The starting design is an antibody Fv, with a heavy chain (HC) and a light chain (LC), modelled against a lipoprotein from Algoriphagus.

Target: MKINYLVAFATMLVFSFSCQEKENPIQACGVENPVANLTWLNERVEELESTEFGRNYSYISEVLYQGQTLFMEGNCCPNCNSVFTYYDCQGNLFEDEIASTEVTENKLIWKSESSLCTVGE

Starting design: VH: EVQLVESGGGLVQPGGSLRLSCAASGFTLSKYSIHWVRQAPGKGLEWVASINTKADYTSYADSVKGRFTISADTSKNTAYLQMNSLRAEDTAVYYCARTDKYYDSDDYDSRSSLGYWGQGTLVTVSS VL: DIQMTQSPSSLSASVGDRVTITCRASQSVGYAVAWYQQKPGKAPKLLIYSSSNLESGVPSRFSGSRSGTDFTLTISSLQPEDFATYYCQQDLYMPWTFGQGTKVEIK

Predicted starting complex, target first:
């Protein structure tokens, strides 16, 4: 049956994954633990931690967009606008419109210990 | 057709209580968030409180926290604003409003803008 | 809380004029700004959501834009029915906050 070939093909593609460098050479931030080691991001996180909203609902992810690393600030607030704010590695607002389908490699890098969000779990 | 009809406004003395109702029709109230926004005479808009029964979520402006309670009765498709310990500065037209779209946790482009509004109900707090 | 500072607080204009109203957020709110129109004795009416998207049924002479924390509502050719008060609002963070309003009056 055709479905067995599709399953085997998908499984083989997954298991044939090898470790390769996928760095973004134009906007590579070059740091581990960006919340601790990018001063602007540490300051943004401290700002978010200073409010009930930030503690309960805000989060930050590291994402890839067209080969460029961006930091994506979002919220899990049920009634709030769900639009994301994007920052480049230097902390500048990334002002281009971003289609969400083009954002990949979403890695949660911060939410508060008291967060109500389930993202990253 | 989506409609929101506020009722329950009136004249009340400082320290008194009042309950506003927001009767919804044309949509299932529990699928959307409902908001109260007030406007003091001659002044701008101030957000007061929100409820989303599906997300078990309520929130309040600091100016009303501890005094006002937002709630909903899904069987009557109606939201309420219980207002206690009323003050002169609570004098306003109170609008009930609904978002354009229910916020789905999987919907990246959720809209929380207030596309549907009632006619408003006047609350006057005066001795 | 995020302050939304509108300017001007009022303006006078003639039919056919291009009108621009600005709103500045005290911190980044991304694109999460809505614009409302309110006529005396009426509820507010949503014009623009997420800074630049036109609400269904709103005339195309209305447009919105963003530059950083500065948001602009533009009416390209003012019509008699556009004399009203306009409010910006951020809806990214609770508590939601509105600008103080801009009254557009006939000259």
């Amino acid at each position: 049956m055709k479905i067995n070939y599709l399953v085997a093909f998908a499984t083989m593609l997954v298991f044939s994954f090898s470790c390769q460098e996928k760095e973004n050479p134009i906007q590579a931030c070059g740091v581990e633990n960006p919340v601790a080691n990018l001063t602007w991001l540490n300051e943004r996180v401290e700002e978010l931690e200073s409010t009930e909203f930030g503690r309960n609902y805000s989060y930050i992810s590291e994402v890839l967009y067209q080969g460029q690393t961006l930091f994506m600030e979002g919220n899990c607030c049920p009634n709030c606008n769900s639009v994301f704010t994007y920052y480049d590695c230097q902390g500048n607002l990334f002002e281009d419109e971003i289609a969400s389908t083009e954002v990949t490699e979403n890695k949660l890098i911060w939410k508060s210990e008291s967060s109500l969000c389930t993202v990253g779990e | 057709e989506v409609q929101l009809v506020e009722s329950g406004g009136g004249l009340v003395q400082p320290g008194g209580s009042l309950r506003l109702s927001c009767a919804a029709s044309g949509f299932t109230l529990s699928k959307y968030s409902i908001h109260w926004v007030r406007q003091a005479p001659g002044k701008g808009l101030e957000w007061v409180a929100s409820i989303n029964t599906k997300a078990d979520y309520t929130s309040y402006a600091d100016s009303v926290k501890g005094r006002f309670t937002i709630s909903a009765d899904t069987s009557k498709n109606t939201a309420y604003l219980q207002m206690n310990s009323l003050r002169a500065e609570d004098t306003a037209v109170y609008y009930c409003a609904r978002t354009d779209k229910y916020y789905d946790s999987d919907d990246y482009d959720s809209r929380s803008s207030l596309g549907y509004w009632g006619q408003g109900t006047l609350v006057t707090v005066s001795s | 809380d995020i302050q939304m500072t509108q300017s001007p607080s009022s303006l006078s204009a003639s039919v056919g004029d291009r009108v621009t109203i600005t709103c500045r957020a005290s911190q980044s709110v991304g694109y999460a700004v809505a614009w409302y129109q309110q006529k005396p004795g009426k509820a507010p009416k949503l014009l623009i959501y997420s800074s630049s998207n036109l609400e269904s049924g709103v005339p195309s002479r209305f447009s919105g834009s963003r530059s950083g924390t500065d948001f602009t509502l533009t009416i390209s050719s003012l019509q008699p029915e556009d004399f009203a008060t306009y409010y910006c609002q951020q809806d990214l963070y609770m508590p939601w906050t509105f600008g103080q309003g801009t009254k557009v009056e006939i000259k």

Residues are numbered sequentially along each chain. The Fv sits around the target loop running from Cys77 to Val83. HC Ser33 and Asn52 hydrogen-bond to target Asn79, while LC Ser50 and Asp91 do the same to target Asn81. Beside the loop, LC Tyr93 reaches target Arg44, Phe53 and Glu73. All structures and outcomes here are computed rather than measured, and real binding may differ.

## Mutant 1

With HC p.Tyr102Asp/LC p.Trp96Gln, predicted binding rises over the starting design. LC Trp96 only grazes target Asn79 and Cys80, whereas glutamine's amide hydrogen-bonds to the Asn79 backbone. HC His35 loses its contact with Asn79, and neither residue at HC 102 touches the target steadily. The new bond may explain the gain, but neither substitution is tested alone. Both enter the working design.

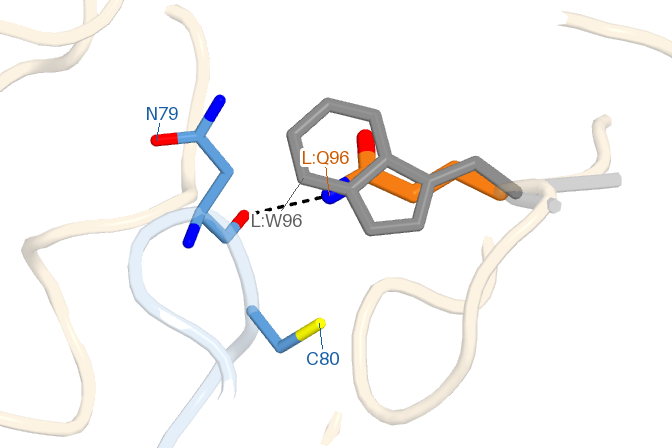
LC p.Trp96Gln near target Asn79 and Cys80, with the old side chain gray, the new one orange and target residues blue. These views use one predicted model apiece and draw its polar contacts as dashes; a bond that most other predictions lack is treated as absent in the text.

## Mutant 2

HC p.Ser50Tyr brings a large predicted loss in binding. In the working design, this serine hydrogen-bonds to target Asn79. The mutant cannot be placed reliably, so its contacts are unknown, but a bulky ring plausibly crowds a space suited to a small hydroxyl. Serine stays.

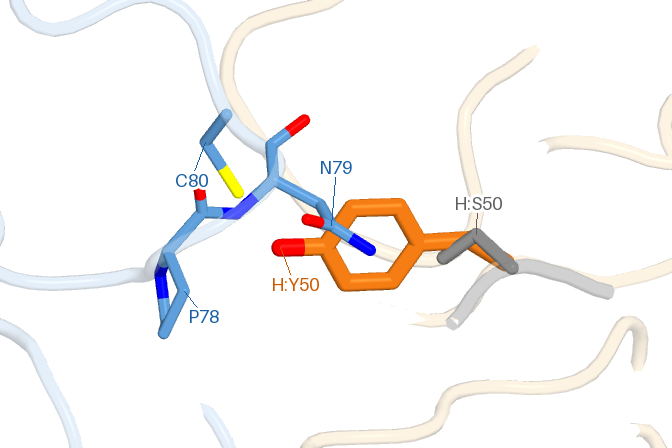
HC p.Ser50Tyr, laid onto the earlier pose, near target Pro78, Asn79 and Cys80.

## Mutant 3

Under HC p.Tyr57Ser/LC p.Ala32Met, modelled affinity moves downward. HC Tyr57 lies against target Tyr57, Pro78 and Asn79, and LC Ala32 against target Asn81. No dependable pose emerges. Losing the ring's broad surface, crowding Asn81 with methionine, or both could be responsible. Neither substitution is kept.

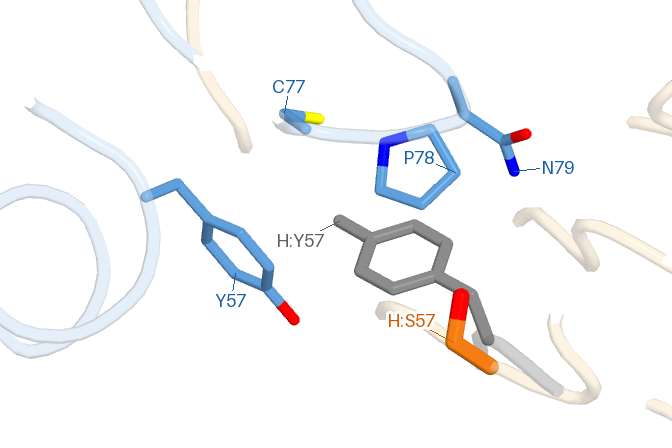
HC p.Tyr57Ser, laid onto the earlier pose, near target Tyr57, Cys77, Pro78 and Asn79.

## Mutant 4

The takeaway for LC p.Leu92Thr is that predicted binding deteriorates sharply. Leucine lightly brushes target Phe53, Asn75, Cys80, Asn81, Val83 and Thr85, and the mutant's placement is uncertain. Shorter, more polar threonine may fill this space poorly, which suggests that light contacts can add up. Leucine is retained.

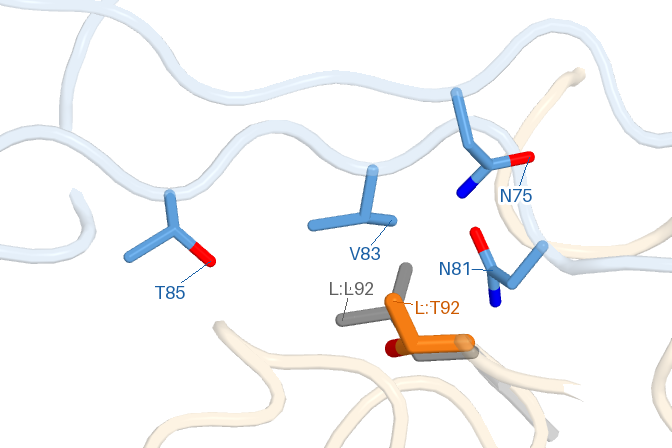
LC p.Leu92Thr near target Asn75, Asn81, Val83 and Thr85.

## Mutant 5

LC p.Leu92Ala is predicted to bind less well than the working design. Alanine touches target Val83 in place of leucine's wider reach. LC Tyr31 loses Val83, and LC Tyr93 loses its bond to target Arg44. A new salt bridge from HC Lys65 to target Glu52 and a hydrogen bond from LC Ser28 to target Thr85 apparently do not compensate. Both smaller replacements fall short, suggesting that leucine's bulk matters, so it stays.

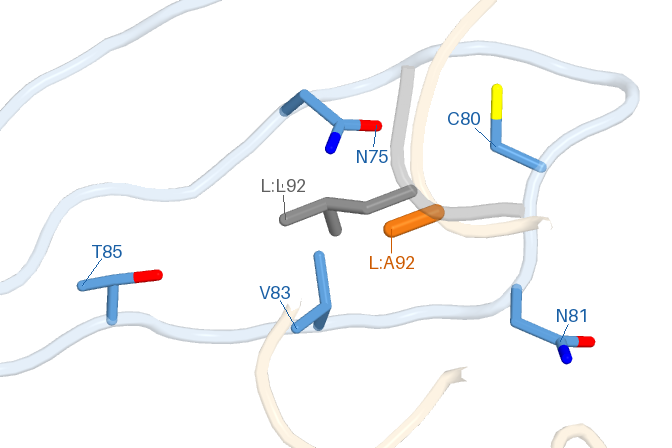
LC p.Leu92Ala near target Asn75, Cys80, Asn81, Val83 and Thr85.

## Mutant 6

Think of HC p.Tyr108Phe as neutral for predicted binding. Either ring rests against target Ser82, so the tyrosine hydroxyl seems dispensable. The working design is unchanged.

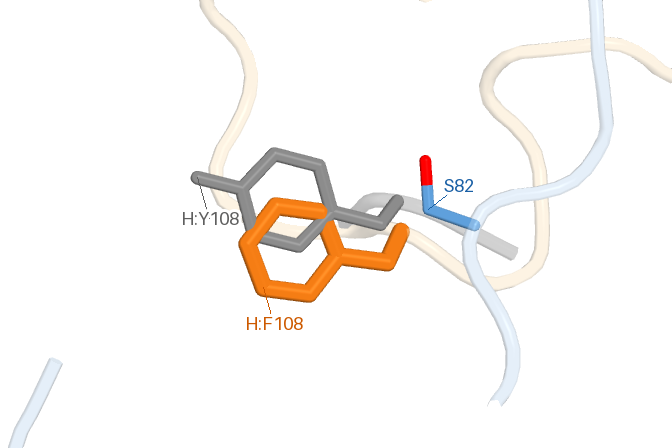
HC p.Tyr108Phe beside target Ser82.

## Mutant 7

Given HC p.Asn52Ile, computed binding stays about level. Asparagine touches target Pro78 and hydrogen-bonds to Asn79, while isoleucine leans on both without that bond. HC Tyr57 gains a hydrogen bond to Asn79, and HC Ala55 loses touch with Pro78. These exchanges may cancel out, and asparagine remains.

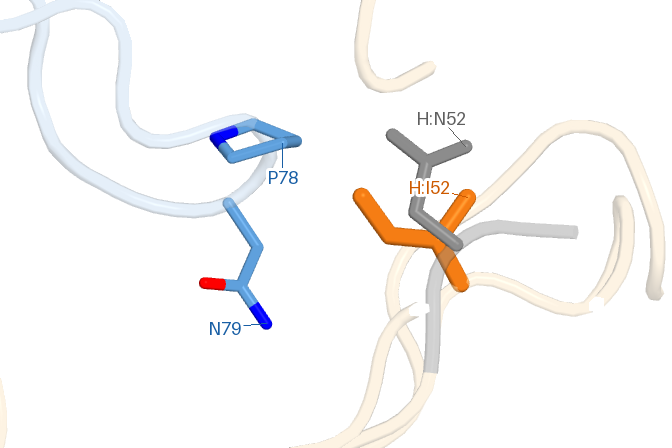
HC p.Asn52Ile beside target Pro78 and Asn79.

## Mutant 8

LC p.Met94Trp makes little difference to predicted binding. Methionine contacts target Phe53, Cys77, Asn79 and Cys80. Tryptophan keeps Phe53 but trades the loop for target Glu52 and Tyr57, while HC Lys65 forms a salt bridge with Glu52. The larger ring seems to relocate contact without improving it, and is not adopted.

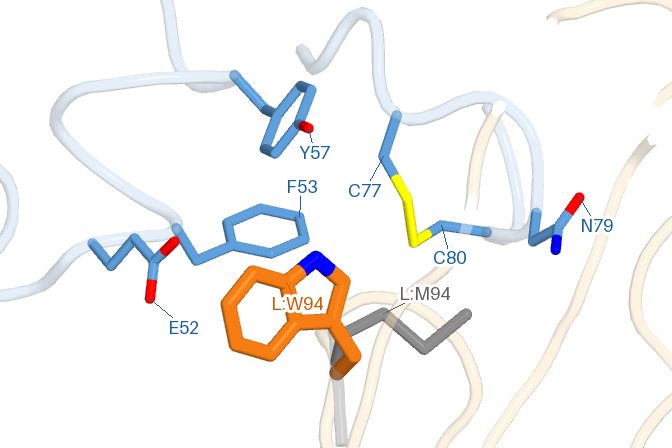
LC p.Met94Trp near target Glu52, Phe53, Tyr57, Cys77, Asn79 and Cys80.

## Mutant 9

Under HC p.Ser33Lys/LC p.Gln96Phe, expected affinity falls steeply. Both original residues hydrogen-bond to target Asn79, the glutamine to its backbone. The mutant has no trustworthy pose. Lysine may be too long, and phenylalanine's side chain cannot make the bond, but their effects cannot be separated. Both are discarded.

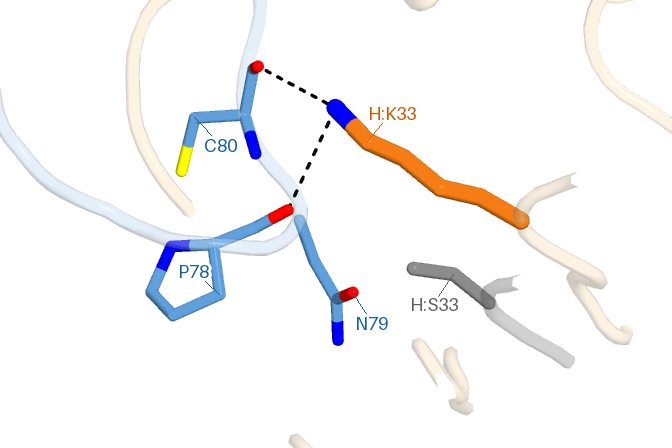
HC p.Ser33Lys near target Pro78, Asn79 and Cys80.

## Mutant 10

For HC p.Ser50Glu/HC p.Tyr108His, predicted binding deteriorates. The substitutions replace the serine bonded to target Asn79 and the ring beside target Ser82, and the resulting pose is unclear. Glutamate, like tyrosine earlier, may be too large at HC 50, although histidine could also contribute. Neither is carried forward.

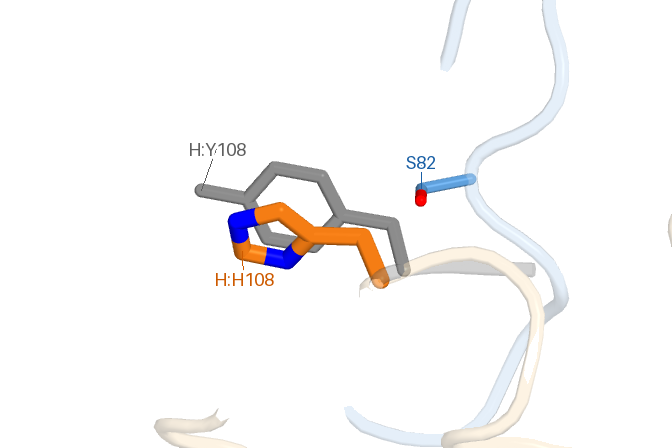
HC p.Tyr108His beside target Ser82.

## Mutant 11

HC p.Ser112Pro is predicted to bind better than the working design. Proline keeps serine's contacts with target Cys80 and Asn81 but gives up the hydrogen bond to the Asn81 backbone. HC Tyr108 and Arg111 also lose their contacts with target Ser82. The contacts do not explain the gain, though proline may stiffen this HC loop in a useful shape. It joins the working design.

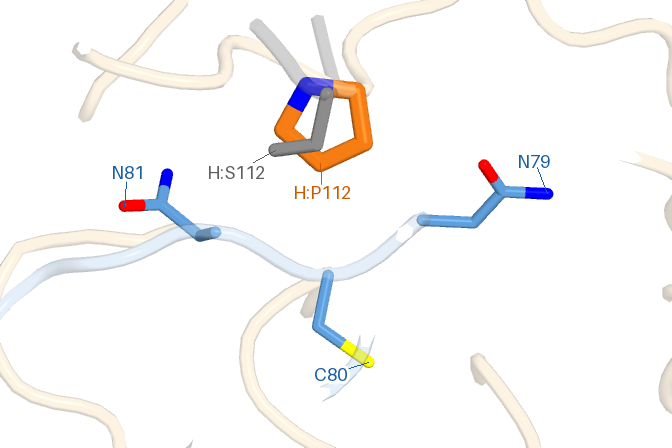
HC p.Ser112Pro near target Asn79, Cys80 and Asn81.

## Mutant 12

HC p.Asn52Phe/LC p.Tyr93Lys is a major downgrade to modelled binding. HC Asn52 engages target Pro78 and Asn79, while LC Tyr93 lies against target Phe53 and hydrogen-bonds to Arg44 and Glu73. The mutant cannot be positioned with confidence. Lysine removes the ring and could repel Arg44, and phenylalanine may crowd the loop. Either could be responsible, and neither is kept.

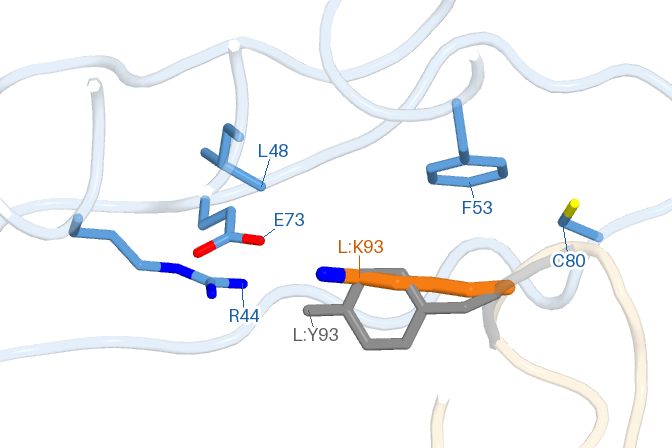
LC p.Tyr93Lys, laid onto the earlier pose, near target Arg44, Leu48, Phe53, Glu73 and Cys80.

## Mutant 13

With HC p.Tyr57His, predicted binding stays roughly level. Histidine keeps tyrosine's contacts with target Tyr57 and Pro78 and hydrogen-bonds to target Tyr57 and Asn79. HC Pro112 also reaches Asn79. A smaller, polar ring appears to serve about as well, but tyrosine stays.

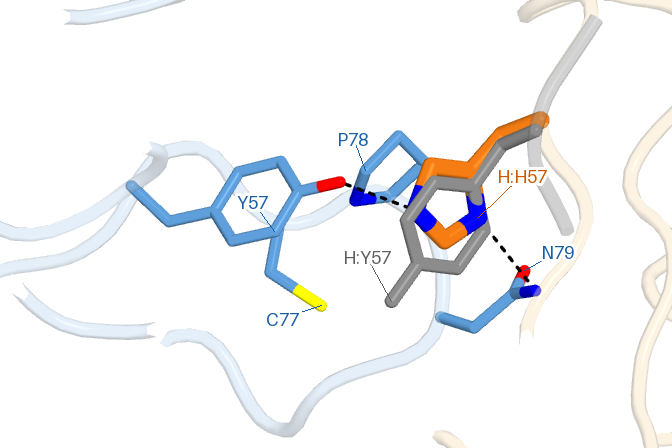
HC p.Tyr57His near target Tyr57, Cys77, Pro78 and Asn79.

## Mutant 14

LC p.Met94Glu brings a large predicted gain in binding. Methionine now touches target Phe53, Asn79 and Cys80, whereas glutamate meets Phe53, Cys77 and Cys80. HC Tyr57 also gains contact with Cys77. The fit around the cysteines may be closer, but glutamate forms no salt bridge or hydrogen bond with the target, and the size of the gain is unexplained. It enters the working design.

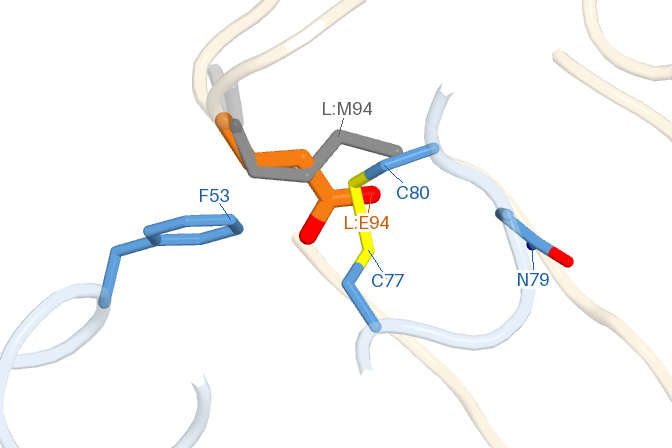
LC p.Met94Glu near target Phe53, Cys77, Asn79 and Cys80.

## Mutant 15

Under HC p.Ser110Tyr, computed affinity hardly moves. Serine has no steady target contact. Tyrosine touches target Lys2 and Asn79 and makes backbone hydrogen bonds with Ser82, and HC Pro112 gains contact with Asn79. Why these additions bring no benefit is unclear. Serine is retained.

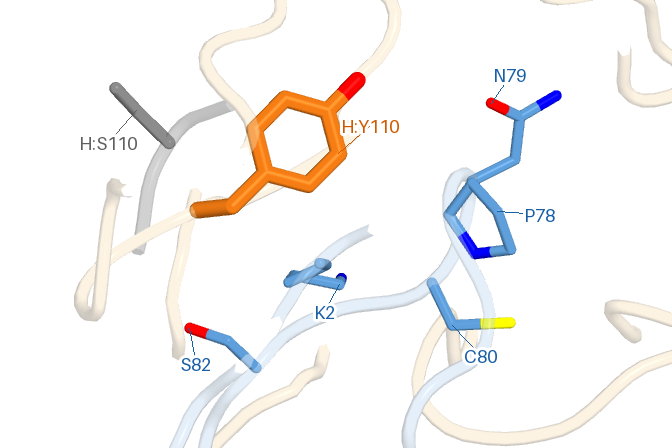
HC p.Ser110Tyr, with the old binder laid onto the new pose, near target Lys2, Pro78, Asn79, Cys80 and Ser82.

## The resulting design

The best design is mutant 14, carrying HC p.Tyr102Asp/HC p.Ser112Pro/LC p.Met94Glu/LC p.Trp96Gln. It is predicted to bind far better than the start, with a confidently modelled interface.

Final design: VH: EVQLVESGGGLVQPGGSLRLSCAASGFTLSKYSIHWVRQAPGKGLEWVASINTKADYTSYADSVKGRFTISADTSKNTAYLQMNSLRAEDTAVYYCARTDKDYDSDDYDSRPSLGYWGQGTLVTVSS VL: DIQMTQSPSSLSASVGDRVTITCRASQSVGYAVAWYQQKPGKAPKLLIYSSSNLESGVPSRFSGSRSGTDFTLTISSLQPEDFATYYCQQDLYEPQTFGQGTKVEIK

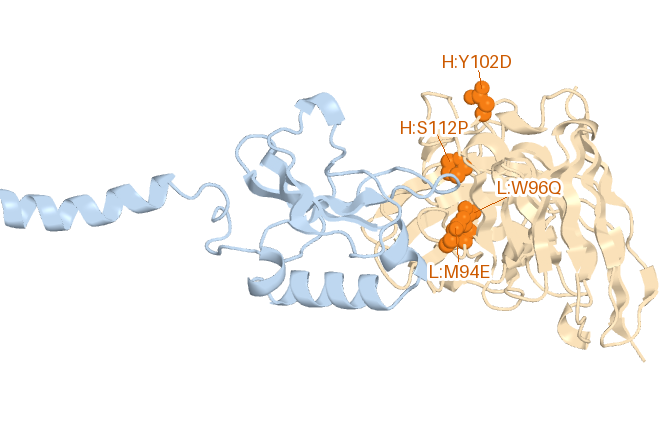
The whole final complex, with the target pale blue, the binder pale orange and side chains that differ from the start as orange spheres.

The predictions favor a close fit around the target loop from Cys77 to Asn81. Target Asn79 takes hydrogen bonds from small polar side chains at HC 33, 50 and 52, although isoleucine is tolerated at 52, and its backbone bonds to LC Gln96. Target Asn81 is held by LC Asp91 and flanked by LC Ala32, LC Leu92 and HC Pro112. A ring at HC 57, tyrosine or histidine, covers target Tyr57 and Pro78. Beside target Phe53, the predictions favor glutamate at LC 94 and keeping LC Tyr93, which bonds to target Arg44 and Glu73.

They argue against enlarging HC Ser50 or shrinking LC Leu92. Long or bulky replacements for the other partners of target Asn79, and loss of the rings at HC 57 or LC 93, also look risky, though that evidence comes from paired substitutions. Extra contacts alone, as at HC 110, need not improve predicted binding.